Client: My target is a PilZ domain-containing protein from unclassified Acidobacteriota: MVPGKTTSRPATSPSRRLTSRVPTPGDVWVYWRCHGREDVSRVRDMSMGGLFIETSEPKDEGVRARLDFLVQEGQIRADAEVRHASSGIGLGLKFTALSEQDRPKLAALLTRLRAARNSH

The starting nanobody is: QVQLVESGGGLVQAGGSLRLSCAASGRTDGIVLMGWFRQAPGKERESVAAITLRGGSTHYADSVKGRFTISRDNSKNTVYLQMNSLKPEDTAVYYCAAIALDYPGGGLYPAYWGQGTQVTVSS

Here is the predicted structure of the unmutated complex.
Amino acid sequence: MVPGKTTSRPATSPSRRLTSRVPTPGDVWVYWRCHGREDVSRVRDMSMGGLFIETSEPKDEGVRARLDFLVQEGQIRADAEVRHASSGIGLGLKFTALSEQDRPKLAALLTRLRAARNSH
Amino acid sequence: QVQLVESGGGLVQAGGSLRLSCAASGRTDGIVLMGWFRQAPGKERESVAAITLRGGSTHYADSVKGRFTISRDNSKNTVYLQMNSLKPEDTAVYYCAAIALDYPGGGLYPAYWGQGTQVTVSS
Repeated sequence: MVPGKTTSRPATSPSRRLTSRVPTPGDVWVYWRCHGREDVSRVRDMSMGGLFIETSEPKDEGVRARLDFLVQEGQIRADAEVRHASSGIGLGLKFTALSEQDRPKLAALLTRLRAARNSH
Repeated sequence: QVQLVESGGGLVQAGGSLRLSCAASGRTDGIVLMGWFRQAPGKERESVAAITLRGGSTHYADSVKGRFTISRDNSKNTVYLQMNSLKPEDTAVYYCAAIALDYPGGGLYPAYWGQGTQVTVSS
């Protein structure tokens, strides 16, 4: 077995790994509100900087949204901006505001999701 | 402020059914999302189902799809969780949660949680 980069290596910082998108194959749901519309969508993937949500709702790039996650790490609230739309598939969003109280919860969520994926 | 009270839990044999209710009271006109979570002994609380209160969209955890149905009675500020084909693995305290818009300033706000109702499924 070739020694490689693992989560246990001292030179690898958890924050660097949290900037890449991680798939969310489990039940990560987000409530979102945008231009008077609101819904709950499954999150396809996410990082500390953004996420992709599954929706058929069309939204233009630059449109702002408010997000609320209820996950086992707690409630995570954020503002975001649509960065791209895949018609009929979903929306790529960039976080534009995330409180200092909620930032650690998001990091913990991503750590859990990455650990679950690496297990199998 | 919003208060949530769960009811309908109990002991049931595997294969059986239960219907949980969550009654919301207080300042309920701003509620936009309600959902059910559960926590089994020694485990973390997990999402089960959610419903949007304006559009009626529903979402389910994969472990309960096809067996559980969330619904709402708009006239009573109440959501229900119909749980069919229950398994011992469904044994947990079930919690209702709600997200409400309650501000003139548009800030973020915490979710409201009920006190929970026990569901026990015997094999």

How does it sit?

Consultant: All structures and binding outcomes here are computational estimates, not measurements. Numbering is sequential along each chain.

The nanobody lies mainly against the target's strands. CDR1 residues V32 and L33 meet target Y31, while CDR2 runs along target E38 to V40. Framework F37 and CDR3 residues I99 and A111 gather around target L70, and the CDR3 backbone hydrogen-bonds to target Q75.

Client: In CDR3, G106 has no steady contact and P110 grazes target Q75 and R77. Is G106W with P110T predicted to be an improvement?

Consultant: Yes, a large one, and it becomes the working design. Neither position gains contacts, so the cause is unclear, though binder E44 now reaches target R112 and binder I99 meets target Y31.

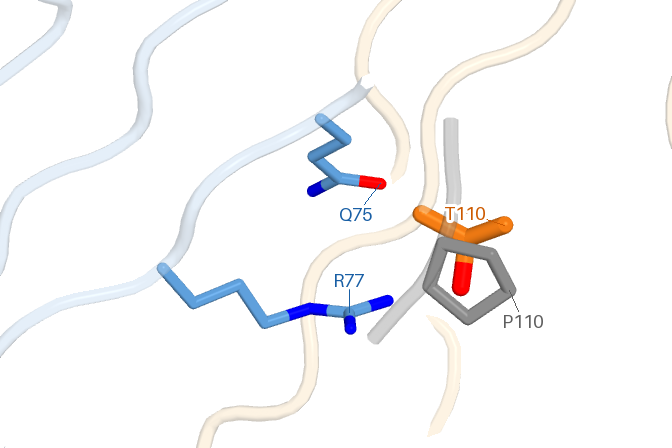
P110T beside target Q75 and R77, with the old side chain gray, the new orange and target residues blue. Dashes in these pictures mark polar contacts in a single prediction; the text counts only contacts that most of the models share.

Client: Y109 rests on target Y31 and R33, and A111 on target L70 and Q75. How do you rate Y109E with A111T?

Consultant: Harmful, most likely. Both new residues only skim the target near Q75, suggesting that their lost packing and backbone hydrogen bonds matter.

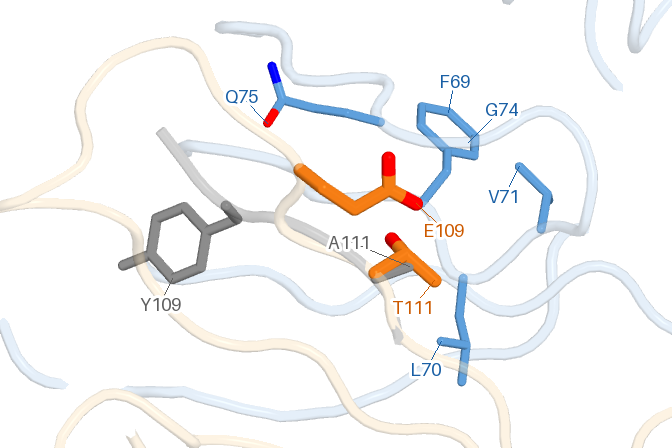
Y109E and A111T near target L70, G74 and Q75, with the old binder overlaid on the new pose.

Client: I99 touches target Y31 and L70, while W106 has no steady partner. Is binding impaired by I99Y with W106A?

Consultant: Yes, severely, in the prediction. Y99 keeps only target L70, A106 holds nothing, and the pose shifts, shedding framework contacts. Tyrosine may be too bulky here.

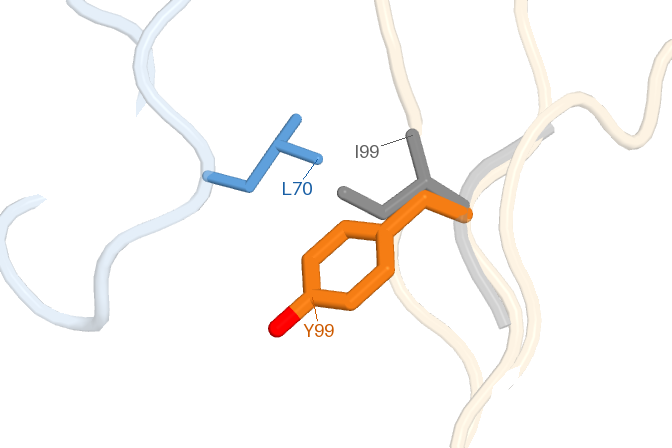
I99Y beside target L70, with the old binder overlaid on the new pose.

Client: L108 lies against target R77, and T110 brushes target Q75 and R77. Does L108Y with T110S gain binding?

Consultant: No, a large loss is predicted. Y108 still meets target R77 and S110 grazes target Q75. Binder A50 and A111 lose packing elsewhere, but the local contacts explain little.

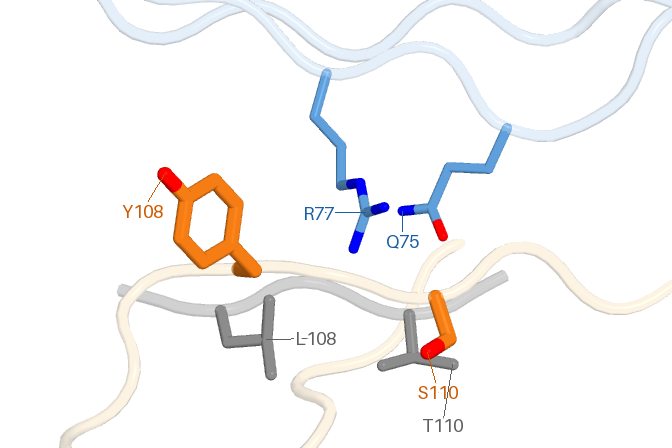
L108Y and T110S beside target Q75 and R77.

Client: Classify I99H with T110S, replacing the isoleucine on target Y31 and L70 and that same lightly touching threonine.

Consultant: Strongly affinity-reducing, as modelled. H99 keeps target L70 and hydrogen-bonds to target D68 but leaves Y31. A polar bond may be poor compensation for hydrophobic packing, though T110S could share the blame.

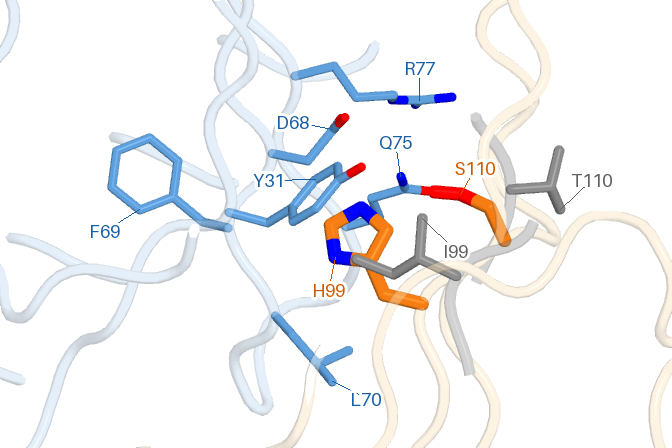
I99H and T110S among target Y31, D68, L70 and Q75.

Client: I99 and Y109 both lean on target Y31. Does I99A with Y109H help or hurt?

Consultant: It is predicted to hurt badly. No reliable pose emerges, so I can only suspect that shrinking both side chains removes too much packing.

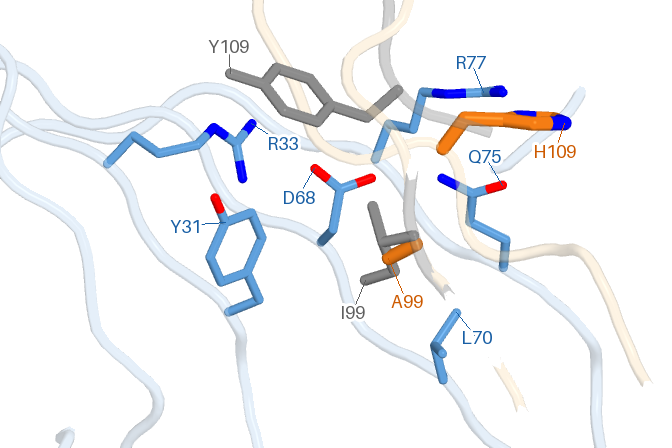
I99A and Y109H overlaid on the earlier pose, near target Y31, R33 and L70.

Client: CDR2's H59 touches target W29 and V40 and hydrogen-bonds to target D39. Is H59N an improvement alongside I99Y, at the contact with target Y31 and L70?

Consultant: No, a big predicted step backward. N59 loses the bond to target D39, while Y99 trades target Y31 for D68. That echoes histidine, suggesting polar rings suit position 99 poorly.

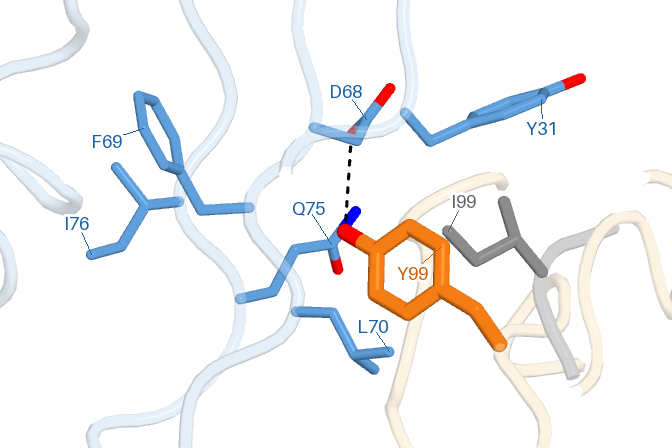
I99Y among target Y31, D68 and L70.

Client: V32 sits against target Y31, which I99 shares. Rate V32G with I99L.

Consultant: Beneficial, most likely, and this candidate becomes the working design. L99 keeps target Y31 and L70, G32 hardly touches, and binder R54 and T110 gain hydrogen bonds. Leucine preserves the hydrophobic character and glycine may let the loops settle, but their effects are not separated.

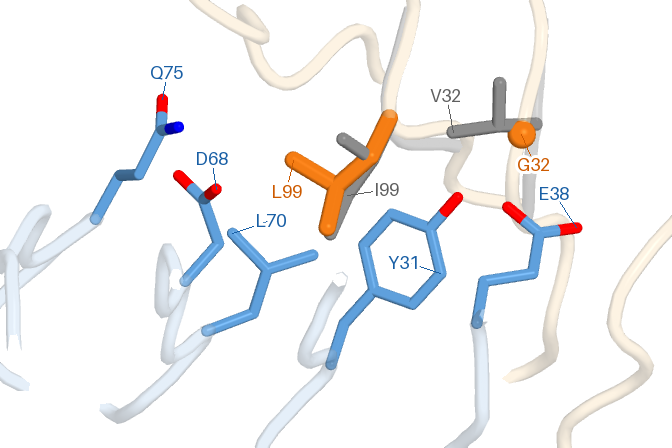
V32G and I99L near target Y31, E38 and L70.

Client: In CDR2, A50 contacts target W29 and T52 contacts target D39. Does A50R with T52P impair binding?

Consultant: Yes, predicted binding falls sharply. R50 hydrogen-bonds to the target backbone at W29 and L70, and P52 meets target V40, but binder E44 loses its salt bridge to target R112. A long arginine or rigid proline may disturb the surrounding fit.

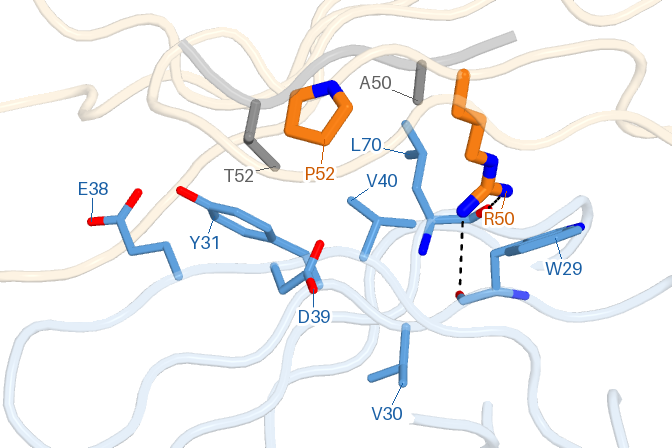
A50R and T52P near target W29, D39, V40 and L70.

Client: Binder L33 covers target Y31 and V40, and Y109 covers target Y31 and R33. Is L33R with Y109F a gain-of-binding candidate?

Consultant: No, it is predicted to lose heavily, with no dependable pose. A long, positive side chain may fit poorly against that hydrophobic patch.

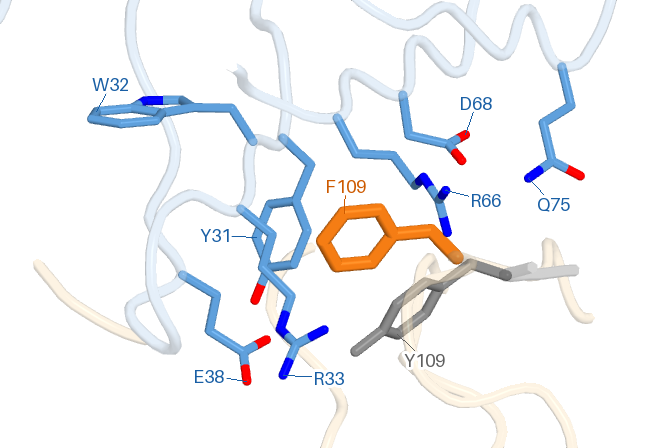
Y109F near target Y31, R33 and D68.

Client: R54 hydrogen-bonds with target G36 and E38. How would you classify R54N paired with Y109F, again changing the ring on target Y31 and R33?

Consultant: Neutral for predicted affinity, so neither is kept. N54 retains the backbone bond to target E38, and F109 reproduces tyrosine's contacts. The hydroxyl looks dispensable, which points to L33R as the previous candidate's problem.

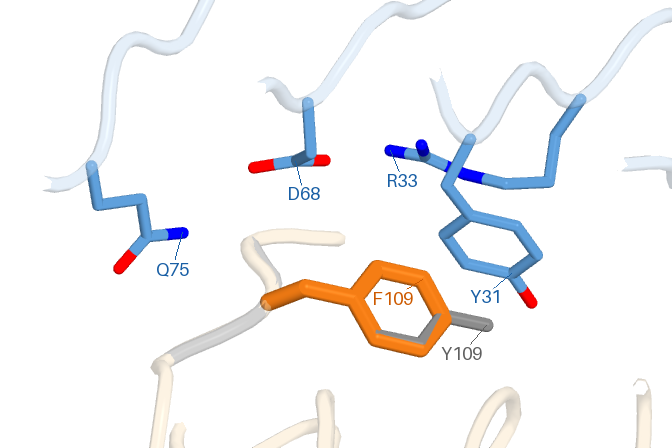
Y109F beside target Y31, R33, D68 and Q75.

Client: G107 only brushes target R66. Does G107D help or hurt together with Y109S, which removes that same ring?

Consultant: It hurts, by prediction. D107 stays marginal, while S109 hydrogen-bonds to target D68 and Q75 but abandons Y31 and R33. Polar bonds apparently do not replace the aromatic packing.

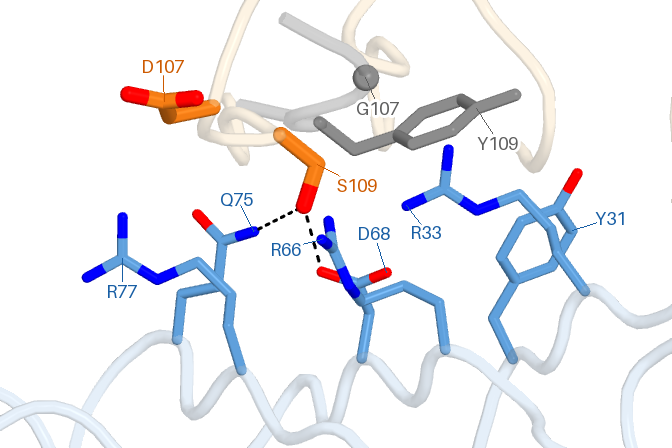
G107D and Y109S near target Y31, R33, R66 and D68.

Client: With L33 on target Y31 and V40, and G107 near target R66, would L33D with G107K improve on the working design?

Consultant: No, they are predicted roughly equal, and the working design stays. D33 meets target W29, and K107 has no steady partner. The pose is different, so this does not show that the original patch accepts charge.

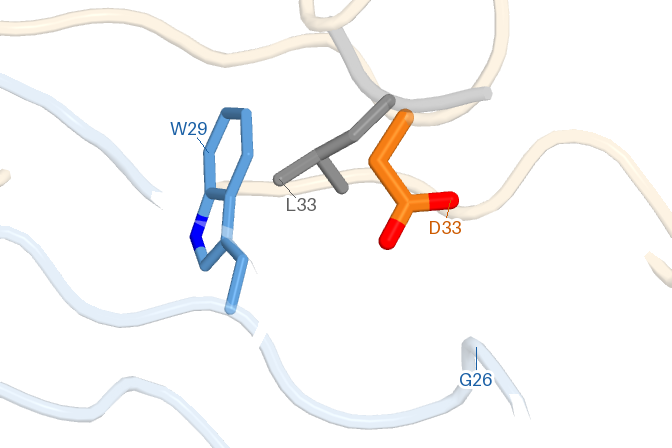
L33D near target G26 and W29, with the old binder overlaid on the new pose.

Client: T52 rests on target D39, and R54 bonds with target G36 and E38. Rate T52F with R54K.

Consultant: Very harmful, most likely. F52 spreads over target Y31, E38 and D39, and K54 forms a salt bridge with target E38. However, binder L33 loses target Y31, so the new ring may crowd out its neighbor.

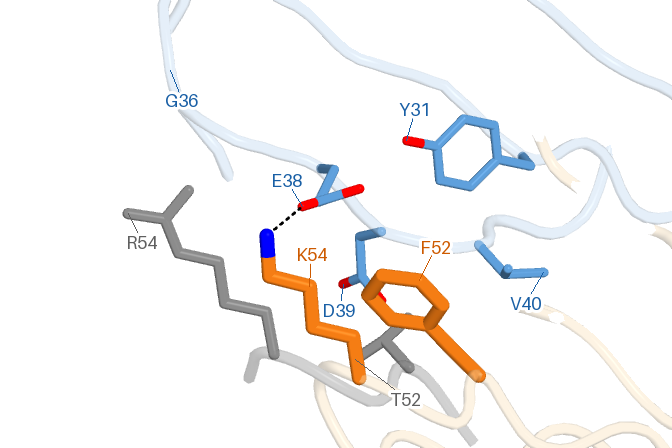
T52F and R54K near target Y31, E38 and D39.

Client: L33 contacts target Y31 and V40, while W106 now grazes target R66. Is binding impaired by L33F with W106G?

Consultant: Not at all; predicted binding is enhanced, making this the working design. F33 spans target Y31, E38, D39 and V40. G106 holds nothing, but its neighbor G107 gains a backbone bond to target R33. The ring probably fills the patch better, and restoring glycine may free the loop.

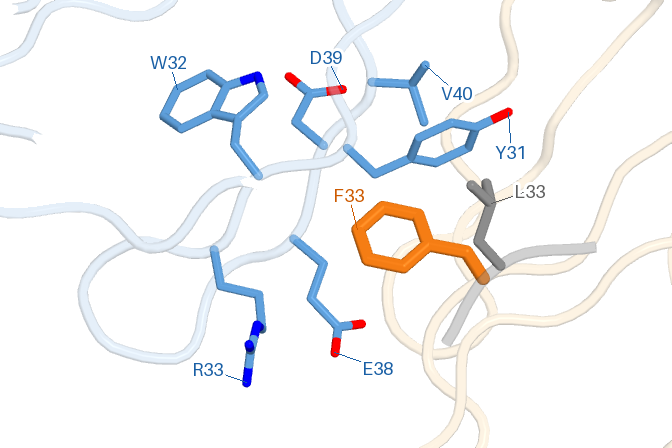
L33F among target Y31, E38, D39 and V40.

Client: R54 now forms a salt bridge with target E38, and G107's backbone bonds to target R33 and R66. Does R54E with G107Q gain binding?

Consultant: No, predicted binding is about level, so neither is adopted. E54 has no steady contact, while Q107 keeps the backbone bond to target R33. The salt bridge seems expendable.

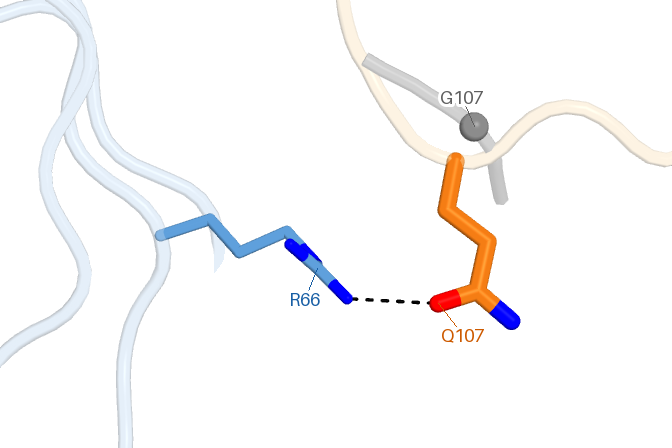
G107Q beside target R66.

Client: A50 nestles against target W29, Y31 and V40, and CDR3's L101 skims target R33. Classify A50P with L101K.

Consultant: Neutral, as computed, leaving the working design unchanged. Compact P50 keeps all three contacts and K101 only grazes target E38, which probably explains the tolerance.

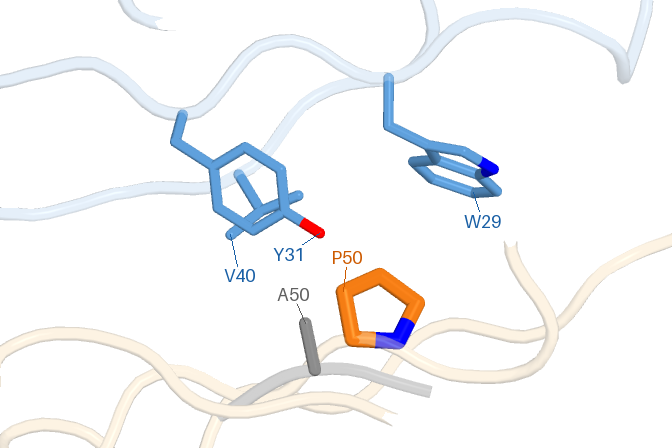
A50P against target W29, Y31 and V40.

Client: Which design is best overall?

Consultant: The one carrying V32G, L33F, I99L and P110T, with position 106 back to glycine. It has a confidently modelled interface and is predicted to bind far better than the start: QVQLVESGGGLVQAGGSLRLSCAASGRTDGIGFMGWFRQAPGKERESVAAITLRGGSTHYADSVKGRFTISRDNSKNTVYLQMNSLKPEDTAVYYCAALALDYPGGGLYTAYWGQGTQVTVSS

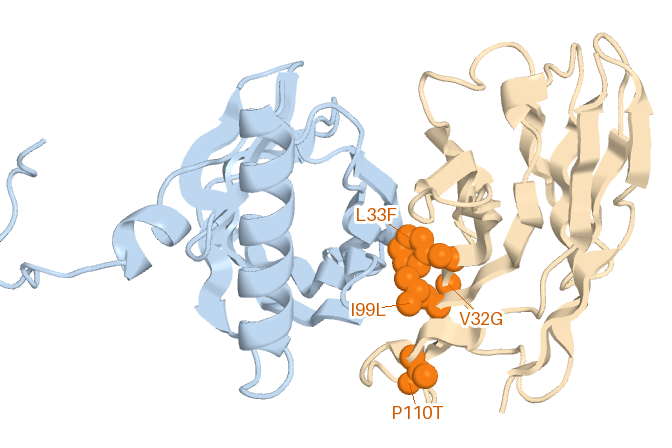
The final complex, with the target pale blue, the binder pale orange and side chains that differ from the start as orange spheres.

Client: What does this target want from a binder?

Consultant: The predictions favor hydrophobic cover over target Y31, V40 and L70, although paired substitutions make individual credit tentative. On the binder, that means phenylalanine at 33, an aliphatic residue such as leucine at 99, and something compact at 50. They also favor tyrosine or phenylalanine at 109, lying against target R33 while its backbone bonds to target Q75 and R77. Binder H59, L108 and T110 are worth keeping, whereas 54, 101 and 107 look more tolerant.

They disfavor polar rings at 99, small or acidic residues at 109, arginine at 33 or 50, and proline or phenylalanine at 52. Extra hydrogen bonds and salt bridges are not expected to pay when they cost the packing around target Y31.